Engineer: The target is a DUF3052 domain-containing protein from the Terrabacteria group.

Target sequence: MDASVIKKLQFKSGTKAAVLNAPPGYVDESIPVSESLTGAAGQSLDFVQVFVRNAGDLARVIPEVQKALKHDGLLWISYPKGSSKVKTDLNRDILWKEMEQYHLLGVSLVSIDETWSAMRFRPADKVGSSP

Starting minibinder sequence: DEAERARRRFLRIFAKLNEEEQEEYFETYSLGFRNEGRRLGPEARRRYEEAYQRLKEAAGLPLRERAERLFRIRRAALRQ

Predicted starting complex, target first:
Amino acid sequence: MDASVIKKLQFKSGTKAAVLNAPPGYVDESIPVSESLTGAAGQSLDFVQVFVRNAGDLARVIPEVQKALKHDGLLWISYPKGSSKVKTDLNRDILWKEMEQYHLLGVSLVSIDETWSAMRFRPADKVGSSP
Amino acid sequence: DEAERARRRFLRIFAKLNEEEQEEYFETYSLGFRNEGRRLGPEARRRYEEAYQRLKEAAGLPLRERAERLFRIRRAALRQ
Repeated sequence: MDASVIKKLQFKSGTKAAVLNAPPGYVDESIPVSESLTGAAGQSLDFVQVFVRNAGDLARVIPEVQKALKHDGLLWISYPKGSSKVKTDLNRDILWKEMEQYHLLGVSLVSIDETWSAMRFRPADKVGSSP
Repeated sequence: DEAERARRRFLRIFAKLNEEEQEEYFETYSLGFRNEGRRLGPEARRRYEEAYQRLKEAAGLPLRERAERLFRIRRAALRQ
């Protein structure tokens, strides 16, 4: 995760953070993040970024993220761009819709690199009056 | 009106951005549009989702043209 990406994701010094399922080289030792949710009891994390390759990945991981991340903590879901070689059943619109079942609404979209985009999600009660 | 103020603000910011930032800004604004329908209630949600689908028909157009279409569609949805 380089300096431009850190800024885009609103990652700040002192953040209790986890980055899950990242591609090789994304997490380096200069950035203090966990690569698992182990030890993140009681919604203690400020920041979670999860790389997913399909809708099945969401169902497997999002419930565990919701247990680990503070309510309205920074949540980024990274998914393959349509221009990438990664086979996926996700795109911007499908991801946005799939996350509704977890009462999470997509609010920002950024590019991570040529392969990956990331969408920030917030609890629906922080975005709209009626989900 | 507020729709026109939002359009002018968007285009002013958009004009200062590089191509990657413009795409990110457009996509982020599109999410906000979609979420706006949800905030306004079930009937507005249906109306805004239909309008959002019409916006997707613009896929492949130049980014500035897609942005202009977004605001025409948003304005039409707000007037109902």

Analyst: All structures and binding effects here are computed, and would take experiments to confirm.

Engineer: What does E24D/R38Y do in the binder's second helix?

Analyst: The modelled interaction is about the same, so the starting design remains the parent. The shorter D24 keeps the salt bridge to target K8, the packing against V110 and the hydrogen bond to the S111 backbone. Y38 still rests on target L105 but gives up arginine's contacts with W96 and E100, at no evident net cost.

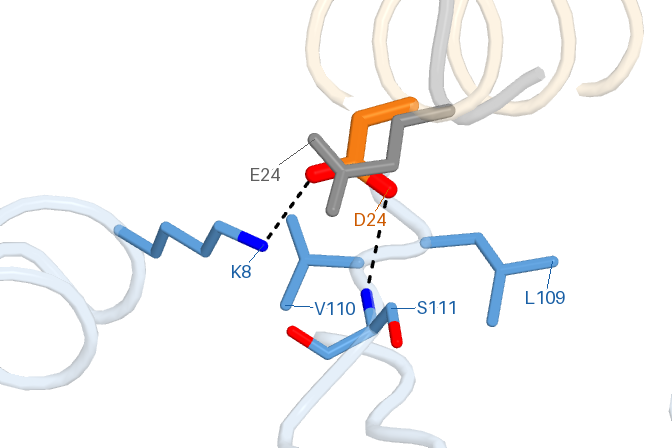
E24D beside target K8, V110 and S111, with the old side chain gray, the new one orange and target residues blue. Here and below, any dashes link polar atoms that lie close in one sampled model; the description keeps to bonds found in a majority of the models.

Engineer: And L31K, in the same helix?

Analyst: It is far inferior by the score. Binder L31 nestles among target W96, G106, V107, S108 and M119. The lysine mutant cannot be placed reliably, probably because this largely nonpolar patch accommodates a charge poorly.

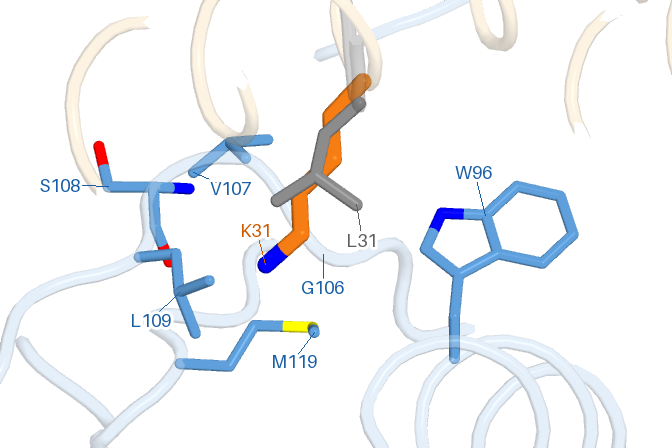
L31K overlaid on the parent's pose, among target W96, G106, V107, S108 and M119.

Engineer: What about A6L, in the first helix?

Analyst: The modelled interaction gets stronger, and this mutant becomes the parent. Neither side chain touches the target consistently. Binder E20 gains a hydrogen bond to target S111, so the benefit may be indirect.

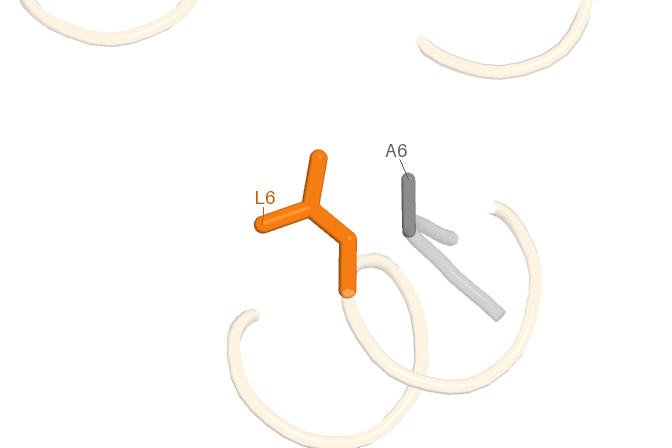
A6L, with no target residue near enough to draw.

Engineer: How does R39W fare in the second helix?

Analyst: The modelled interaction gets much weaker. Binder R39 hydrogen-bonds to the backbone of target V127 and lies against G128. With tryptophan, no dependable binding arrangement emerges, perhaps because the rigid ring fits poorly beside that loop.

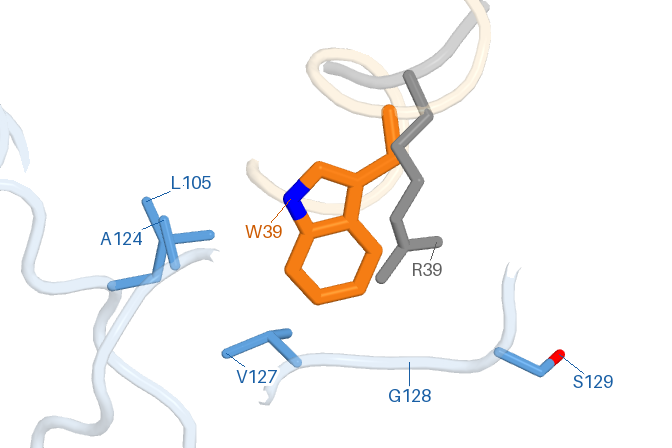
R39W overlaid on the parent's pose, near target V127, G128 and S129.

Engineer: What happens with E27W/R34V, also on that helix?

Analyst: That pair is inferior by the score. W27 still lies against target R92 and L109, and V34 against W96, but the salt bridges to R92 and D93 disappear. Lost charge pairing is a plausible cause, though the two effects cannot be separated here.

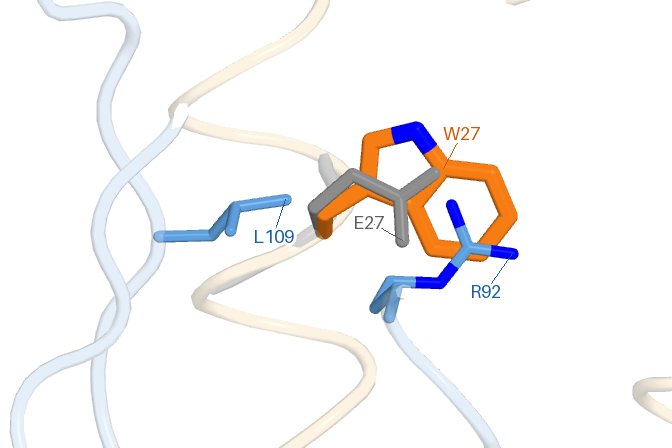
E27W with target R92 and L109.

Engineer: And Y29F/Y52E, across the second and third helices?

Analyst: This mutant is superior by the score and is the new parent. Binder position 29 has no stable target contact before or after. Y52 hydrogen-bonds to target R92, whereas E52 only grazes it, and binder N35 gains packing against target W96. An acid near R92 may be favorable, but either substitution could be responsible.

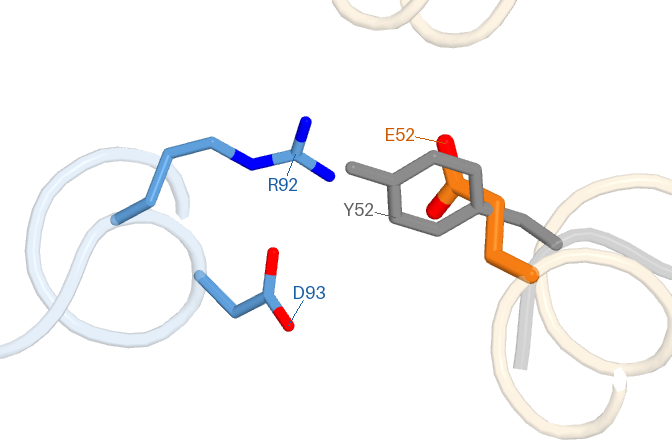
Y52E near target R92 and D93.

Engineer: What does E52Y/R64E give?

Analyst: A weaker modelled interaction. The restored tyrosine holds no lasting target contact, nor does either residue at position 64 in the fourth helix. Binder S30 loses its hydrogen bond to target R92, and binder N35 its packing against W96. This fits a preference for E52, although R64E may contribute.

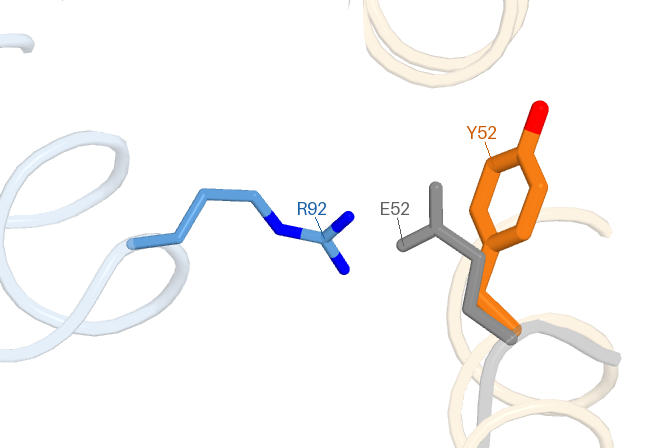
E52Y beside target R92.

Engineer: How about E27F/R45E?

Analyst: By the score, it is far inferior. F27 lies against target R92, L109 and M119 but cannot form the salt bridge to R92. In the third helix, E45 replaces a salt bridge to target E100 with two neighboring negative charges. Binder E20 also loses its pairing with target K8. The electrostatic losses likely outweigh the added packing.

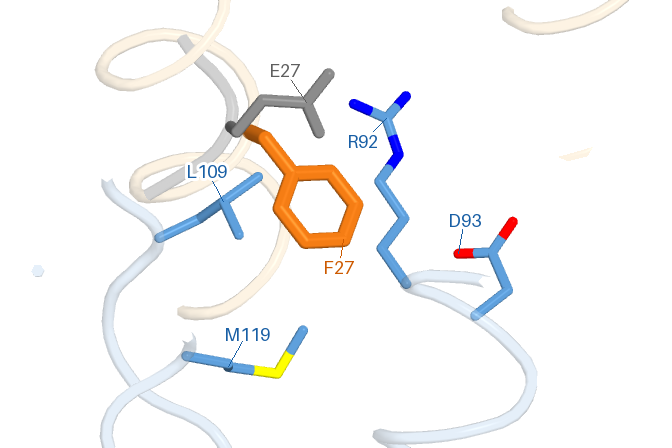
E27F among target R92, D93, L109 and M119.

Engineer: What comes of L11F/R34M?

Analyst: The modelled interaction gets stronger, and both substitutions pass into the parent. Position 11, in the first helix, has no regular target contact either way. Binder R34 pairs with target D93 but also sits near the positive R92. Methionine keeps the packing against target W96 without either charge interaction. Relief of repulsion may help, though F11 could also matter.

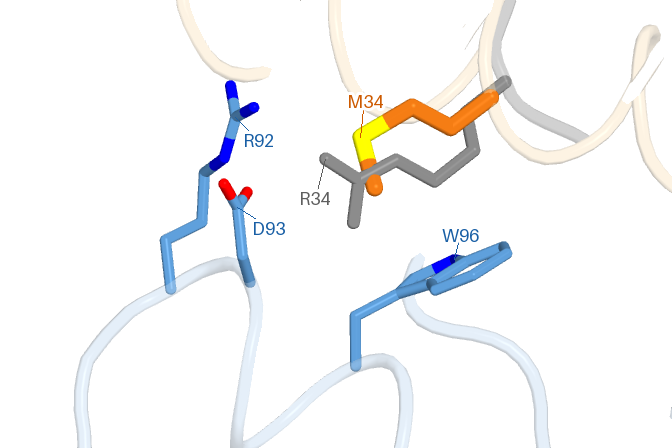
R34M with target R92, D93 and W96.

Engineer: And E24S/R45W?

Analyst: Here the modelled interaction becomes much weaker. The small S24 scarcely reaches the target strand at V110 and S111 and loses the salt bridge to K8. W45 retains contact with target W96 but cannot pair with E100. Removing charge pairs at two separate parts of the interface probably explains the drop.

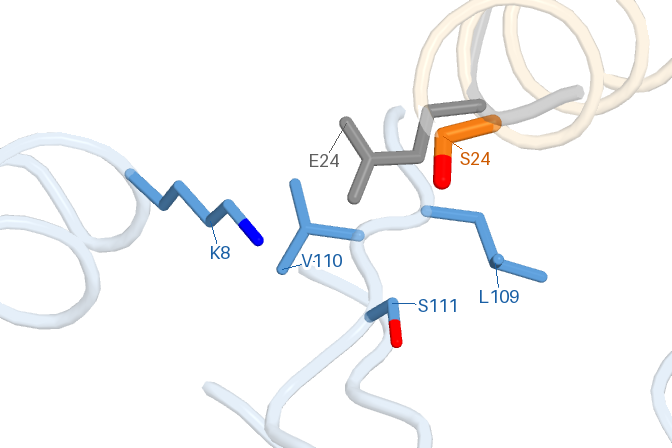
E24S near target K8, L109, V110 and S111.

Engineer: What does E27W do alone?

Analyst: It is inferior by the score. The ring lies against target R92 and L109, but R92 loses its salt bridge with binder E27, its hydrogen bond with S30 and its packing with L31. This single substitution suggests that the acid serves R92 better than aromatic bulk does.

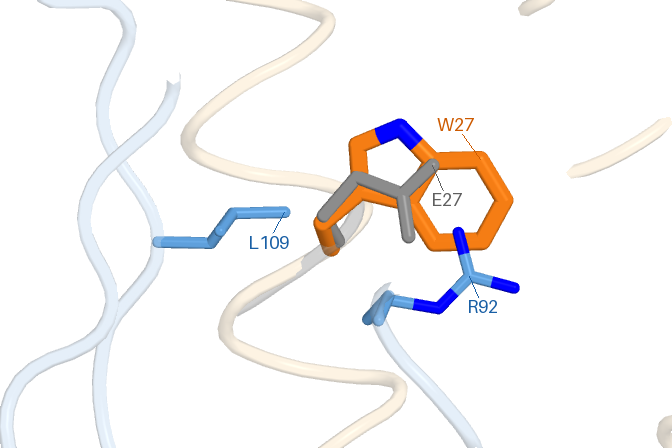
E27W beside target R92 and L109.

Engineer: And in the combination E27W/F29V?

Analyst: The modelled interaction is again weaker than the parent's. W27 forfeits the same salt bridge. In this parent, binder F29 rests against target P131, a loop contact that the smaller valine does not maintain. Its share of the loss is unclear.

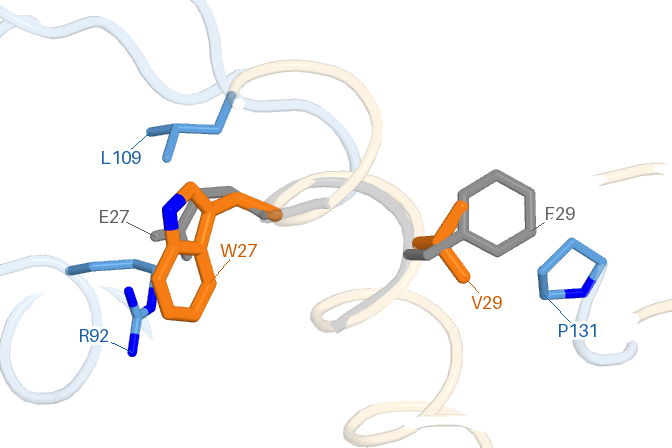
E27W/F29V with target R92, L109 and P131.

Engineer: What about G32A, within the second helix?

Analyst: It is about level by the score, so the parent keeps glycine. The added methyl turns a glancing contact with target P131 into packing, while binder T28 loses its hydrogen bond to the target L109 backbone. The two changes may offset each other.

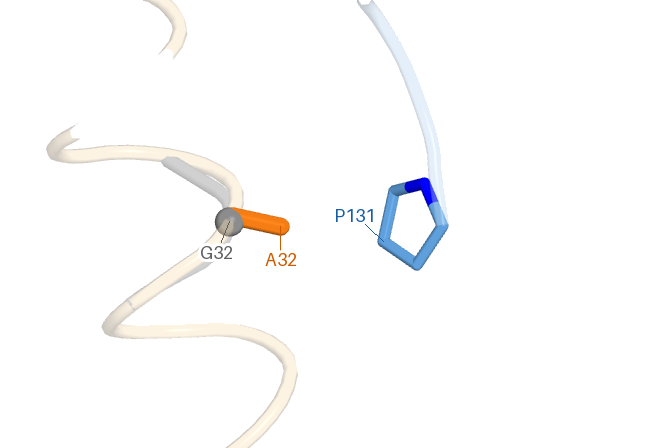
G32A beside target P131.

Engineer: How does S30A compare?

Analyst: The modelled interaction is essentially unchanged, and the parent stays. Alanine loses serine's hydrogen bond to target R92, while binder M34 gains contact with target D93. That hydrogen bond appears dispensable.

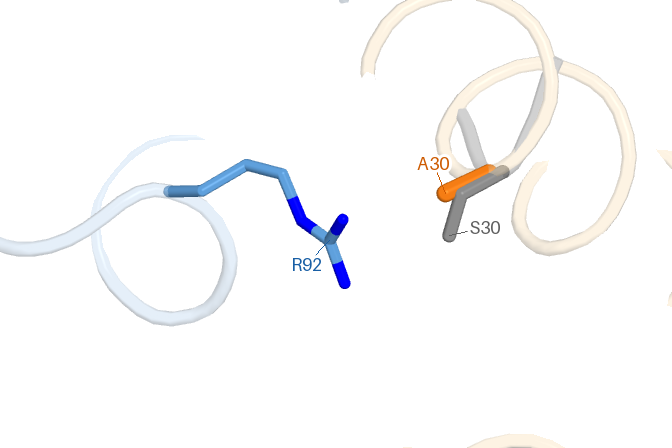
S30A next to target R92.

Engineer: And E36A, further along that helix?

Analyst: It is far inferior by the score. Binder E36 only brushes target S130, and alanine makes no persistent contact. Binder L31 even gains packing against target V107, so the contacts do not explain this result.

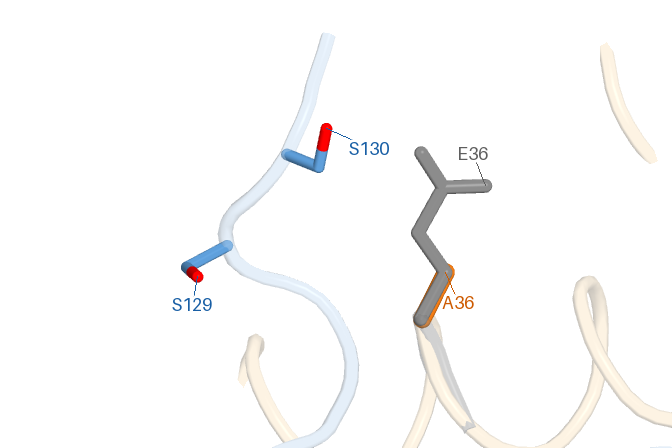
E36A near target S129 and S130.

Engineer: What is the effect of E24D/M34R?

Analyst: The modelled interaction gets weaker. D24 again preserves glutamate's contacts. R34 regains the salt bridge to target D93 but brings its charge back beside R92, and binder L31 loses contact with target W96. Since E24D is tolerated alongside R38Y, arginine is the likelier cause, though neither mutant isolates it.

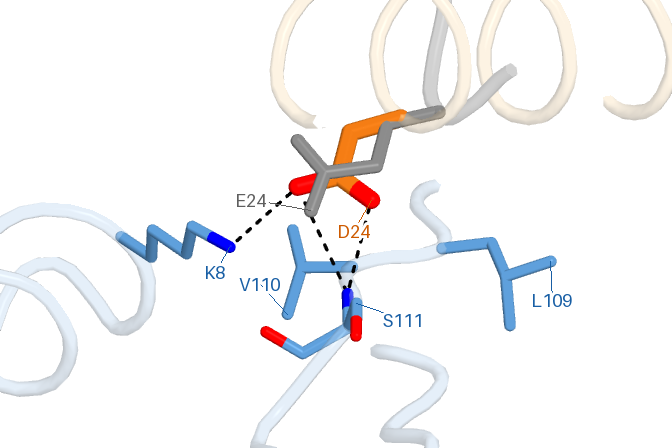
E24D with target K8, L109, V110 and S111.

Engineer: How does E24V/E49K turn out?

Analyst: Far inferior by the score, with no trustworthy placement on the target. Valine cannot supply E24's salt bridge to target K8 or its hydrogen bond to the S111 backbone. Binder E49, in the third helix, lightly touches target W96 and K97, so lysine there might add repulsion.

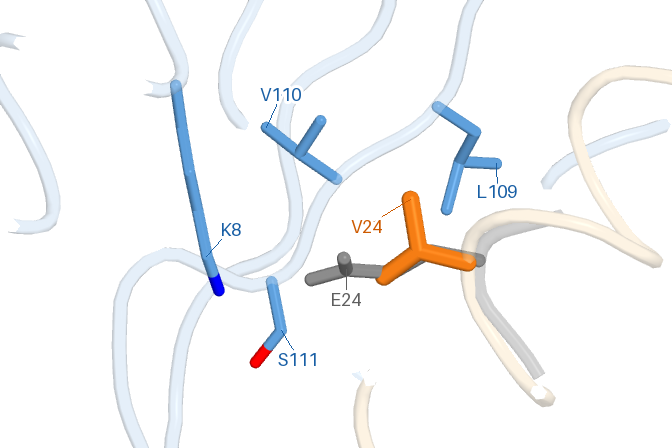
E24V overlaid on the parent's pose, near target K8, V110 and S111.

Engineer: And E24R/E27D?

Analyst: This pair weakens the modelled interaction. R24 keeps contact with target V110 but puts a positive charge near K8 and loses the S111 hydrogen bond. D27 still touches target L109 but no longer pairs with R92, presumably for lack of reach. Binder T28 also loses its contacts with target S108 and L109.

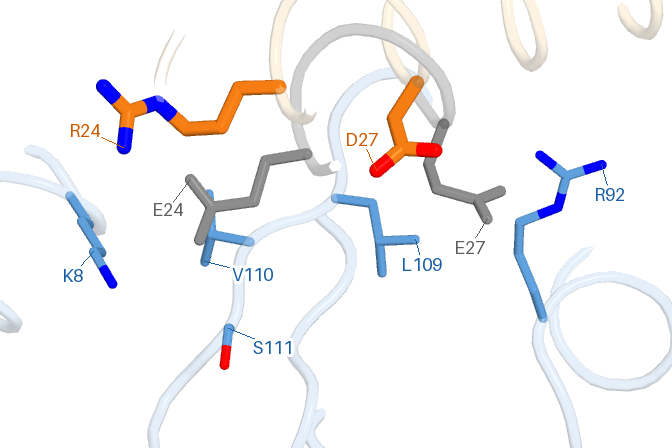
E24R/E27D with target K8, R92, L109, V110 and S111.

Engineer: What does R38F/R39G do?

Analyst: The modelled interaction gets far weaker, and the binder's position becomes uncertain. In the parent, R38 lies against target W96 and L105 and pairs with E100, while R39 no longer has a stable contact. Phenylalanine cannot form that salt bridge, but the tolerated mutant carrying R38Y lacks it too. Glycine may therefore contribute by destabilizing the helix.

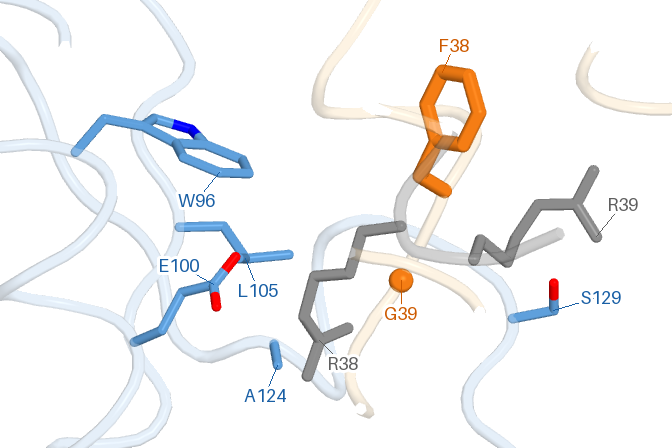
R38F/R39G overlaid on the parent's pose, near target W96, E100 and L105.

Engineer: Which design is best overall?

Analyst: The parent carrying A6L/L11F/Y29F/R34M/Y52E. It is far superior to the start by the score, and its interface is predicted with confidence.

Final sequence: DEAERLRRRFFRIFAKLNEEEQEEYFETFSLGFMNEGRRLGPEARRRYEEAEQRLKEAAGLPLRERAERLFRIRRAALRQ

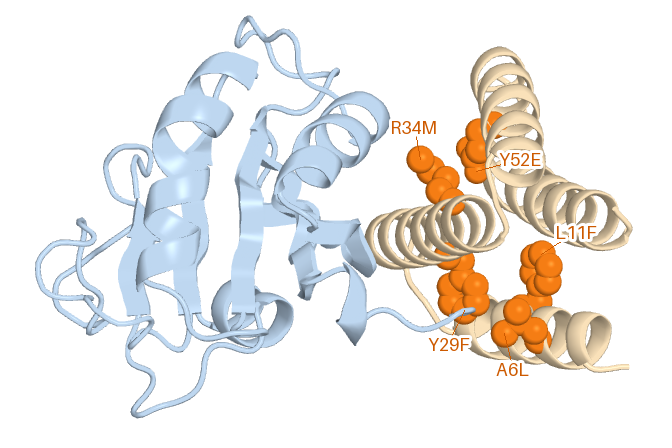
The final complex, with the target pale blue, the binder pale orange and side chains that differ from the start as orange spheres.

Engineer: What does this target want from a binder?

Analyst: The predictions favor a helix with a nonpolar center flanked by matched charges. At the center, binder L31 fits against target W96, G106, S108 and M119, and M34 adds uncharged packing on W96. Binder T28 and N35 hydrogen-bond to the target backbone at L109 and G106, though no mutant tests them.

Around that center, they favor an acid at binder position 24 for target K8 and the S111 backbone, and glutamate at 27 for target R92. Mutants with paired substitutions give more tentative support to binder R45 opposite target E100, and to binder E52, which forms a salt bridge with target R92 in the final model. Binder E20, R38 and K56 add pairings with target K8, E100 and D93, respectively, while binder F29 and F33 rest on target P131.

The predictions argue against lysine at binder position 31, aromatic rings at 27, losing the acid at 24, and like charges facing target K8, R92 or E100. They also favor keeping binder L6, E36 and R39, even though these show little direct contact with the target in the final design.